# Designing a nanobody against the flagellar protein FliT

Target, FliT from Shewanella (possibly one domain of it): MQHAEDARQLRQQISTLLKEMELAVANGQWQRIRALDKRMVQLLNVCNTPELQGLQQQLQPIIARQYRQLLGKIDTAKSELESKMRQHVSDKEGLEAYQASVDGRLW

Starting nanobody, numbered sequentially along its chain: QVQLVESGGGLVQAGGSLRLSCAASGSDLSDYIAGWYRQAPGKQRELVAAIADAGFAVYADSVKGRFTISRDNAKNTVYLQMNSLKPGDTAVYYCNLRDVDVNSAREYWGQGTQVTVSS

Folding the sequences together gives this model.
Amino acid sequence: MQHAEDARQLRQQISTLLKEMELAVANGQWQRIRALDKRMVQLLNVCNTPELQGLQQQLQPIIARQYRQLLGKIDTAKSELESKMRQHVSDKEGLEAYQASVDGRLW
Amino acid sequence: QVQLVESGGGLVQAGGSLRLSCAASGSDLSDYIAGWYRQAPGKQRELVAAIADAGFAVYADSVKGRFTISRDNAKNTVYLQMNSLKPGDTAVYYCNLRDVDVNSAREYWGQGTQVTVSS
Repeated sequence: MQHAEDARQLRQQISTLLKEMELAVANGQWQRIRALDKRMVQLLNVCNTPELQGLQQQLQPIIARQYRQLLGKIDTAKSELESKMRQHVSDKEGLEAYQASVDGRLW
Repeated sequence: QVQLVESGGGLVQAGGSLRLSCAASGSDLSDYIAGWYRQAPGKQRELVAAIADAGFAVYADSVKGRFTISRDNAKNTVYLQMNSLKPGDTAVYYCNLRDVDVNSAREYWGQGTQVTVSS
């Protein structure tokens, strides 16, 4: 009885946490995602007991799928930011070369 | 100052196995996504595997079912178990730590370890 109620509460907490993480990604709230990821680690440690092994086995594939999506979205967002930074440097280098040619030294 | 040191690379025959290790110092692995990237001559660096602090991982399609990433935060170490190696896996393998916060500048790379798979 006590373990069944604990398992229900933990399942609900984990489900809510995954939804909050999904929303934080959609809104670009990356510091919030860091806090939510830490909370997931804490909840998973609570689930890692002999009494809750059944809950852990049921939730593992669900959490794994959501984390796979999260990691993919983080990687995509990082790549987009890095690409914008490279373009900014390239534009600055091109501007400097143009200014040198206008000064008449490069004709 | 965060430092990442890879080890475990080498020459191995096709079908063989290697285990790469990445020892971190100067920072706790907690709160980082840990990853392995590889770069073959003349190619761009590509993601091989990444693992969240919560223990869930993603893999490149080319390595799924053959490679396993893991982390041991108590030893401050990230691992890549590579089984059923193919010549196409030949590359320099780099360990990476990346903040979950996309806007953070906290990202670190190791020096790389060579993996060579002979046919």

All structures and outcomes here are computed rather than measured, so real binding may differ.

## 1. D31R and V100Q

What happens when D31R reverses a charge in the nanobody's CDR1 loop and V100Q adds a polar group in CDR3?

Prediction: The calculation strongly disfavors this mutant. Asp31 formed a salt bridge with target Lys38 and Val100 rested on target Ile33, but the mutant cannot be placed reliably. Arginine may repel that lysine, though either swap could be responsible.

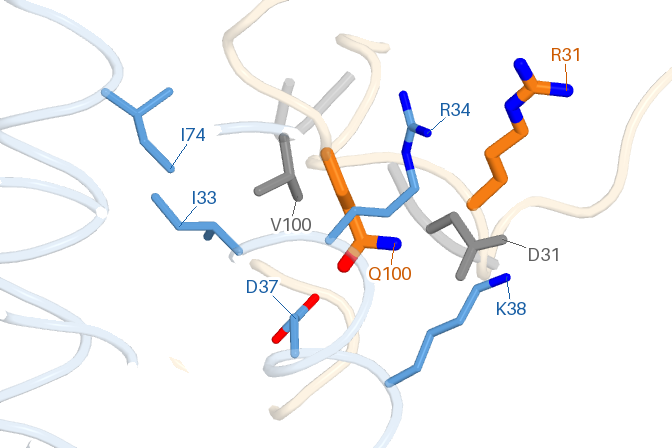
D31R and V100Q overlaid on the earlier pose near target Ile33 and Lys38, with old side chains gray, new ones orange and target residues blue. Here and below, any dashes link polar atoms that lie close in one sampled model; the text goes by what most predictions agree on, which may be fewer bonds.

## 2. F56D

Can aspartate replace an aromatic ring in CDR2, as in F56D?

Prediction: It is a far poorer predicted binder. Phe56 lay against target Leu44, Gln60, Ile63, Ala64 and Tyr67. A short, charged side chain probably cannot cover this largely hydrophobic patch, and no convincing complex emerges.

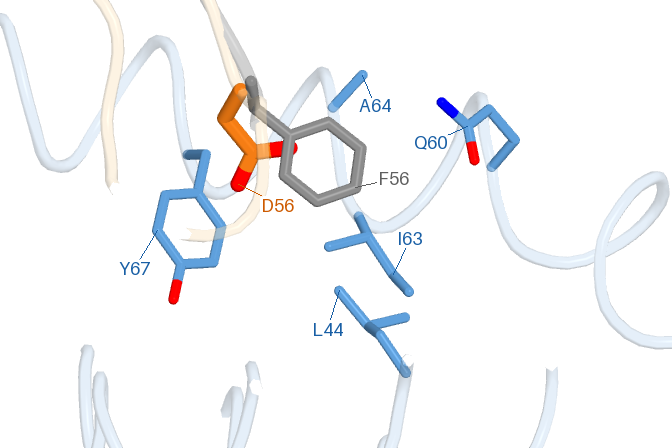
F56D overlaid on the earlier pose, with target Leu44, Ile63 and Tyr67.

## 3. V102F

How does a larger hydrophobic residue fare in CDR3, with V102F?

Prediction: Predicted binding is greatly reduced. Val102 nestled among target Trp30, Ile74, Ala77 and Lys78, making a backbone hydrogen bond with the last. With phenylalanine the pose becomes uncertain, suggesting too little room for a ring.

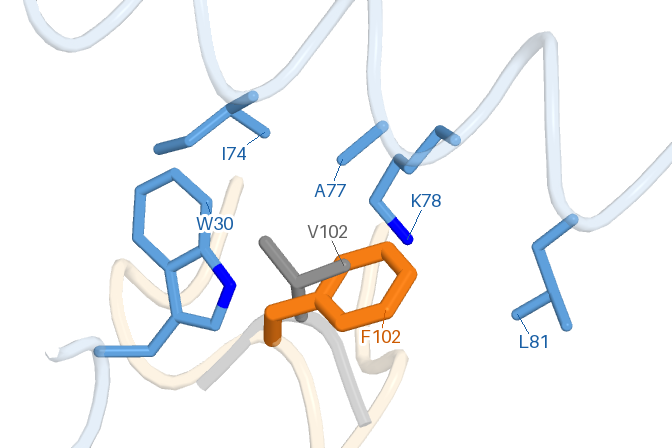
V102F beside target Trp30, Ile74, Ala77 and Lys78.

## 4. V100R

What does a positive charge do when added by V100R?

Prediction: By the model, binding is much less likely. Valine touched target Ile33, whereas arginine yields no dependable pose. Its bulk, or repulsion from nearby target Arg34, could be the cause.

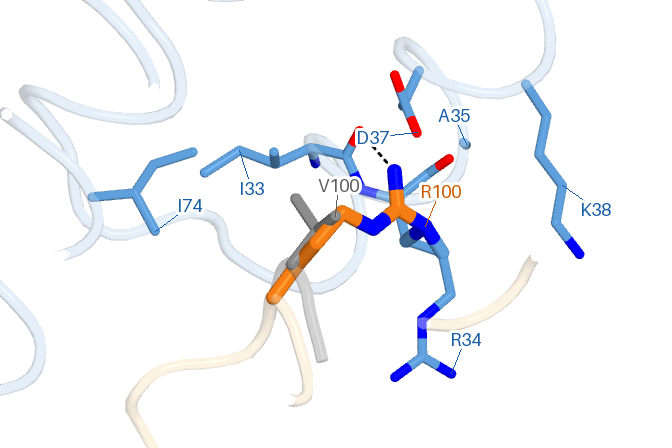
V100R near target Ile33, Arg34 and Asp37.

## 5. A50K

What about a positive charge in CDR2, through A50K?

Prediction: Predicted binding is improved. Ala50 only grazed target Leu71, while the longer lysine reaches target Asp75 and forms a salt bridge. That pairing seems to outweigh the lost contact between binder Val100 and target Ile33. This mutant becomes the working design, on which subsequent swaps are made.

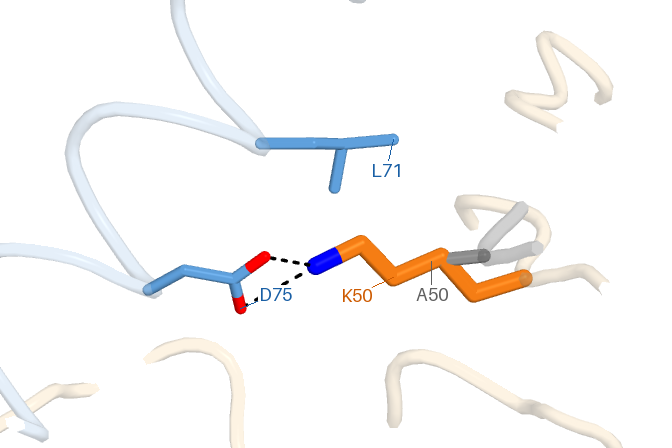
A50K with target Leu71 and Asp75.

## 6. S30Y and F56A

What if S30Y adds a ring to CDR1 while F56A takes one from CDR2?

Prediction: The pair is heavily disfavored by the calculation. Ser30 merely brushed target Lys38, whereas Phe56 covered target Leu44, Ile63, Ala64 and Tyr67. The mutant has no trustworthy pose. Given F56D, the missing ring is the likelier cause, but the swaps are not separated.

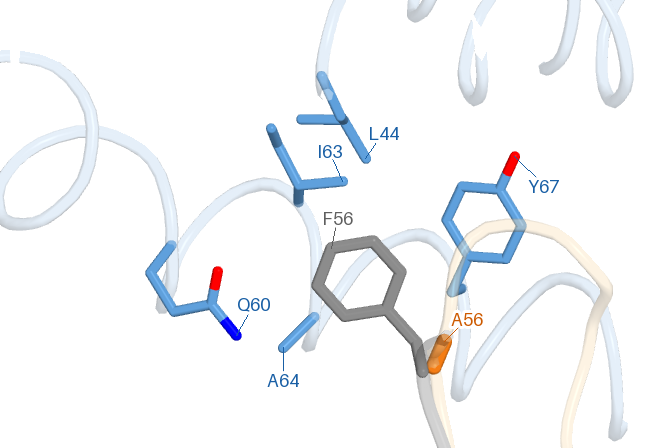
F56A overlaid on the earlier pose, facing target Leu44, Ile63 and Tyr67.

## 7. V58L

Does the extra carbon of V58L matter in CDR2?

Prediction: Predicted binding is essentially unchanged. Val58 contacted target Arg68 and Leu71, and leucine keeps only Leu71. New packing elsewhere, against target Gln31, Ile33 and Asp75, may compensate. The working design retains valine.

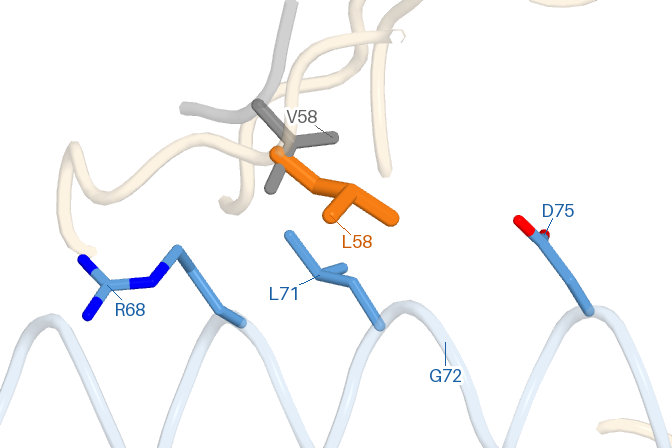
V58L beside target Arg68 and Leu71.

## 8. A54M

How does the interface respond when A54M lengthens a small CDR2 side chain?

Prediction: This is a much poorer predicted binder. Ala54 sat against target Tyr67, and with methionine the model finds no reliable arrangement. The alanine probably occupies a tight space.

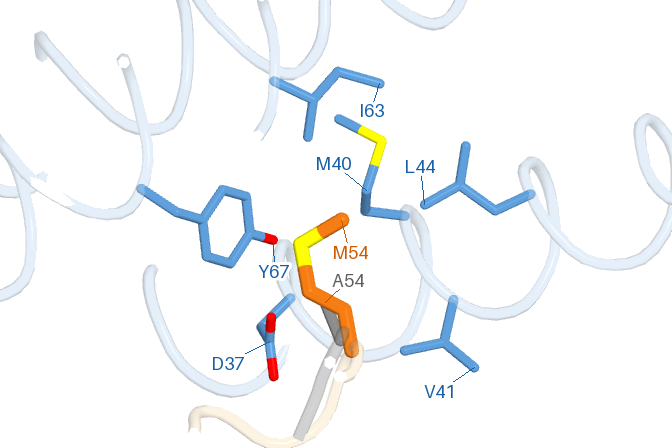
A54M among target Met40, Val41, Leu44 and Tyr67.

## 9. I33Y and N103S

What comes of combining I33Y in CDR1 with N103S in CDR3?

Prediction: Predicted binding is reduced. The binder's Tyr33 meets target Leu71 and Ile74, just as isoleucine did. Ser103 skims target Trp30, like the asparagine before it, and also Leu81. These similar contacts do not explain the decline.

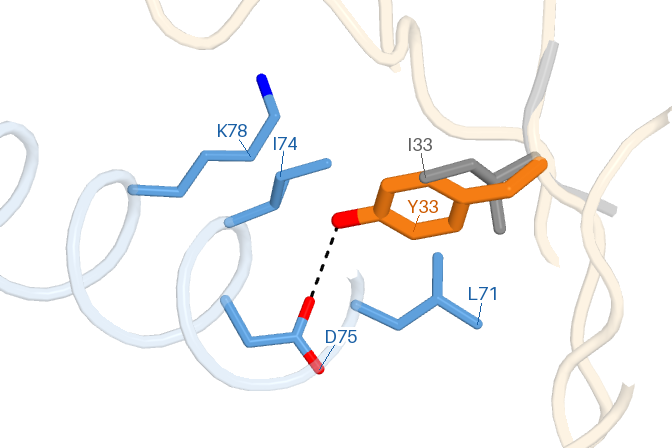
Binder swap I33Y near target Leu71 and Ile74.

## 10. A52M

How does methionine fare at another CDR2 alanine, with A52M?

Prediction: The calculation favors it. Ala52 touched only target Tyr67, while methionine also reaches Asp37 and Leu71, apparently filling spare room. Binder Asp53 and Ala54 gain backbone hydrogen bonds with target Asp37, although CDR3 loses a salt bridge to target Arg34 and a hydrogen bond to Lys78. A52M joins A50K in the working design.

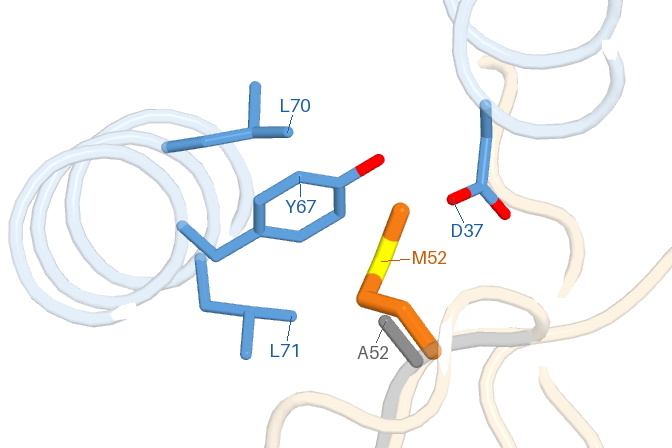
A52M with target Asp37, Tyr67 and Leu71.

## 11. D53N and D101F

What follows from removing two negative charges with D53N and D101F?

Prediction: The mutant is far less likely to bind, by the model. Despite their like charges, binder Asp53 shared a backbone hydrogen bond with target Asp37; it also leaned on target Val41. Asn53 hardly reaches either. Phe101 keeps target Trp30 but loses Gln31, and binder Val102 parts from target Ile74. Both loops appear to loosen, so neither swap can be singled out.

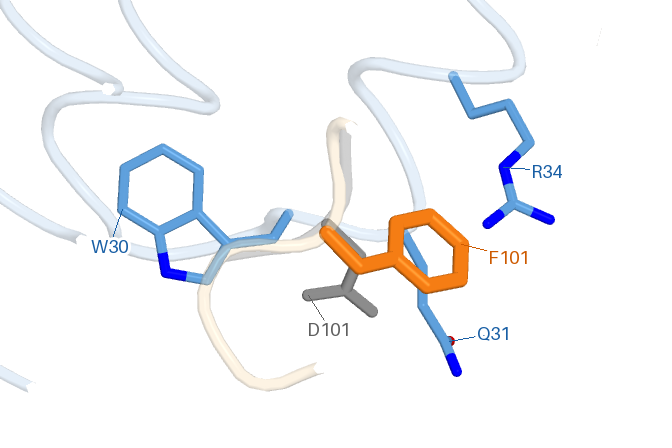
D101F beside target Trp30, Gln31 and Arg34.

## 12. V58L

Does V58L behave differently with Met52 in the binder?

Prediction: The calculation again shows no real preference. Leucine holds target Leu71 and gives up Arg68, suggesting that either aliphatic residue serves here. Valine stays.

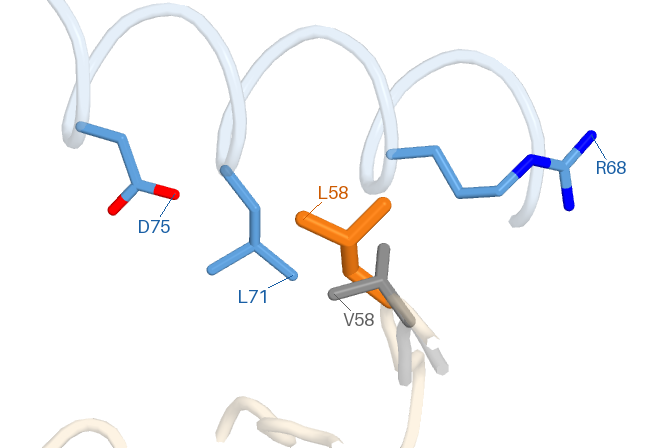
V58L near target Arg68, Leu71 and Asp75.

## 13. M52K

With target Asp37 nearby, what does M52K do?

Prediction: Predicted binding falls sharply. Met52 spanned target Asp37, Tyr67 and Leu71, but lysine leaves the complex unresolved. Burying a charge beside the latter two probably costs more than a salt bridge could repay.

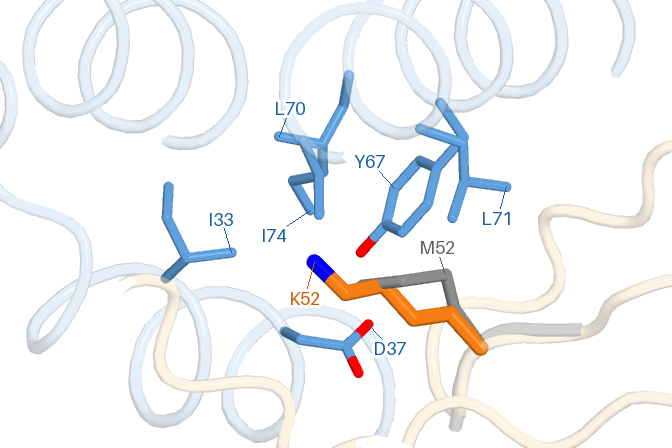
M52K overlaid on the earlier pose, with target Asp37, Tyr67 and Leu71.

## 14. D99Y

What happens when D99Y trades a CDR3 acid for a ring?

Prediction: The mutant is a poorer predicted binder. Asp99 made a salt bridge with target Arg34 and a backbone hydrogen bond with Lys78; tyrosine simply lies against Arg34. Binder Asp31 picks up a bridge to that arginine, apparently without making up the loss.

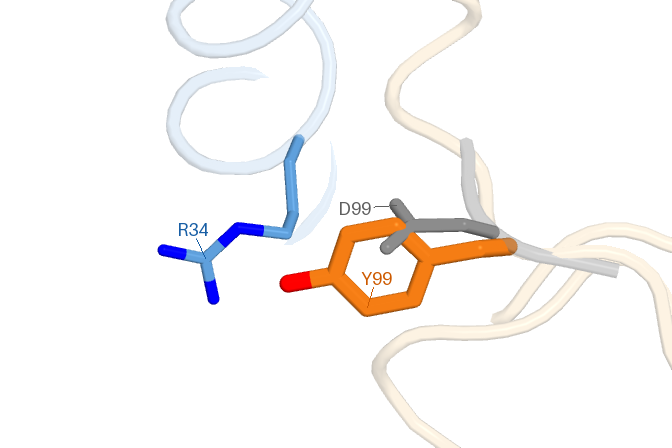
D99Y beside target Arg34.

## 15. R98D and V100S

How do the charge reversal R98D and the smaller, polar V100S act together in CDR3?

Prediction: They give a better predicted binder. In the working design, Arg98 pressed against the like-charged target Lys78, with which Asp98 now forms a salt bridge. Ser100 preserves valine's contact with target Ile33, and CDR1 gains hydrogen bonds to target Arg34 and Lys38. Turning repulsion into attraction is a plausible reason, though neither swap is tested alone. Both are carried forward.

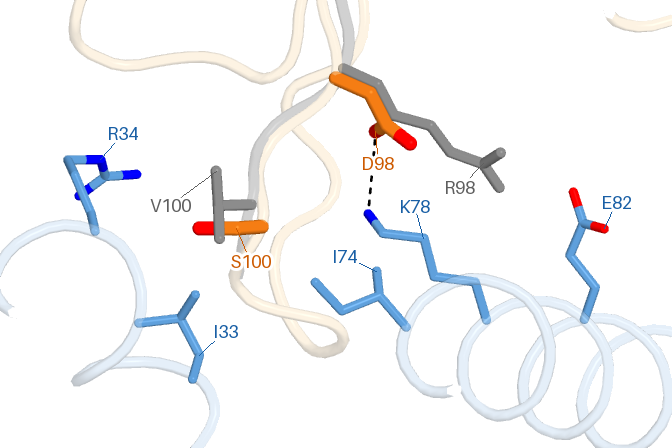
R98D and V100S with target Ile33, Arg34 and Lys78.

## 16. M52N

Does a neutral amide suit the methionine's site, as in M52N?

Prediction: The calculation strongly disfavors it, and the pose is uncertain. Short, polar asparagine probably cannot reproduce methionine's packing against target Asp37, Tyr67 and Leu71. Together with alanine and lysine, it suggests that both length and hydrophobicity matter.

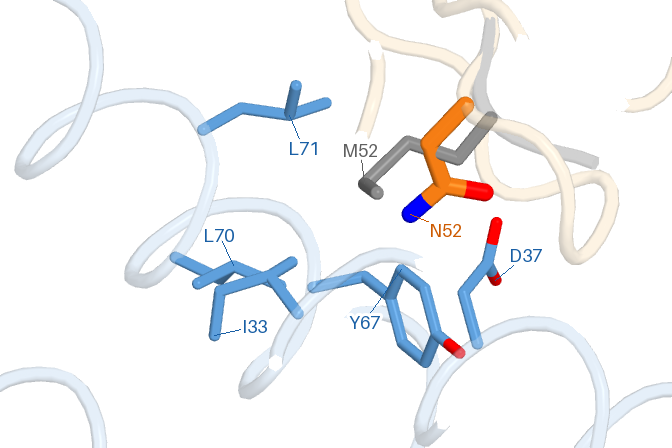
M52N overlaid on the earlier pose, near target Asp37, Tyr67 and Leu71.

## 17. V102D

What does V102D do, changing polarity more than size?

Prediction: Modelled binding is greatly reduced. Valine fitted among target Trp30, Ile74, Ala77 and Lys78, while aspartate only grazes Gly28, Gln29 and Trp30. Binder Asp99 also loses its salt bridge to target Arg34. The charge presumably resists burial and displaces the loop.

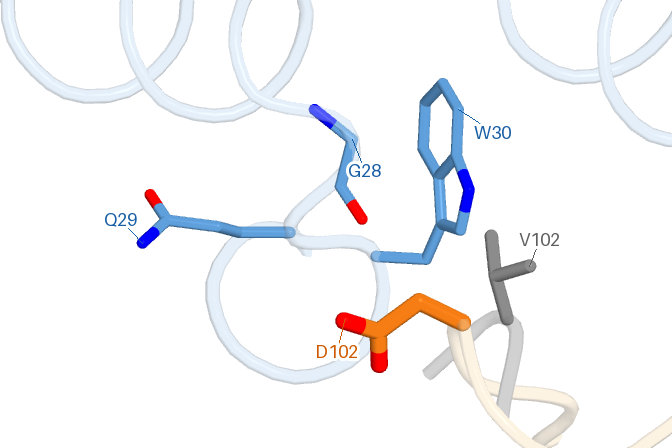
V102D near target Gly28, Gln29 and Trp30, with the old binder overlaid on the new pose.

## 18. F56D

How does F56D fare in the present working design?

Prediction: It is less likely to bind, by the model, though the drop is smaller than before. Of the patch that phenylalanine covered, aspartate retains only target Ala64. The swaps adopted since may help hold the complex together without replacing the ring's packing.

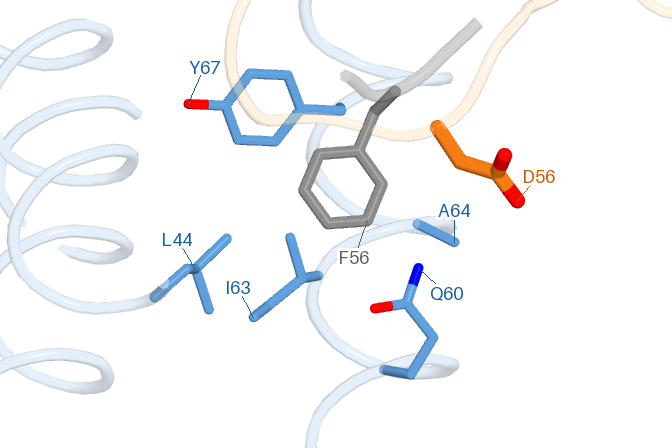
F56D facing target Leu44, Ala64 and Tyr67.

## 19. D98F and S104G

What results from pairing aromatic D98F with flexible S104G in CDR3?

Prediction: Predicted binding is reduced. Phe98 rests on target Ile74 and Lys78 but forfeits the salt bridge, and binder Val102 loses Ile74. Gly104 lacks serine's faint touch on target Lys78. The missing charge pair may matter most, although glycine could also loosen the loop.

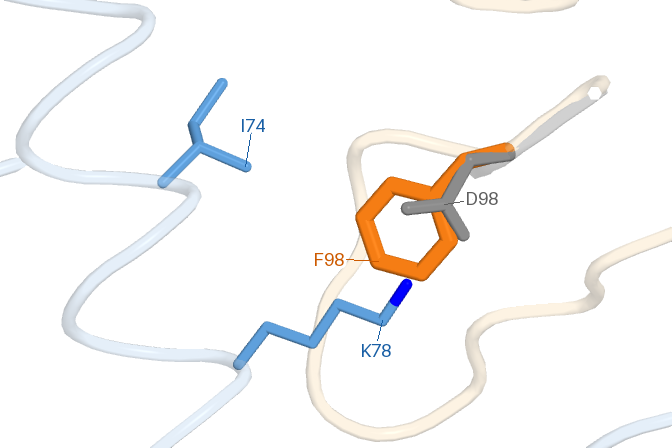
D98F beside target Ile74 and Lys78.

## What FliT wants from a binder

The best design overall carries A50K, A52M, R98D and V100S. It is a far better predicted binder than the starting nanobody, with a confidently modelled interface.

Final sequence: QVQLVESGGGLVQAGGSLRLSCAASGSDLSDYIAGWYRQAPGKQRELVAKIMDAGFAVYADSVKGRFTISRDNAKNTVYLQMNSLKPGDTAVYYCNLDDSDVNSAREYWGQGTQVTVSS

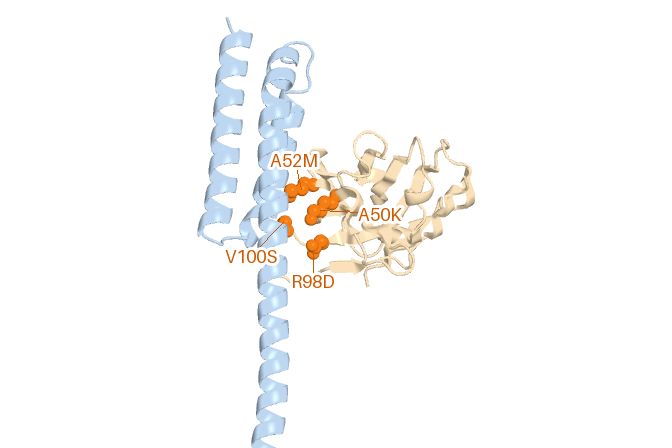
The final complex, with FliT pale blue, the nanobody pale orange and side chains that differ from the start as orange spheres.

The predictions favor hydrophobic side chains sized to their sites on FliT's helices. On the binder, that means a ring at 56 for the patch around target Leu44 and Tyr67, a long nonpolar methionine at 52, a small alanine at 54, and a compact valine at 102 beside target Trp30 and Ile74. Position 58 accepts valine or leucine.

Around these, they favor complementary charges: binder Lys50 with target Asp75, and binder Asp31, Asp98 and Asp99 with target Lys38, Lys78 and Arg34, respectively. The evidence at 31 and 98 comes from paired swaps, as does the case for keeping Asp53 and Asp101.

The calculations argue against charged or polar residues at binder positions 52, 56 and 102, extra bulk at 54 and 102, arginine at 100, and trading a salt bridge for aromatic packing.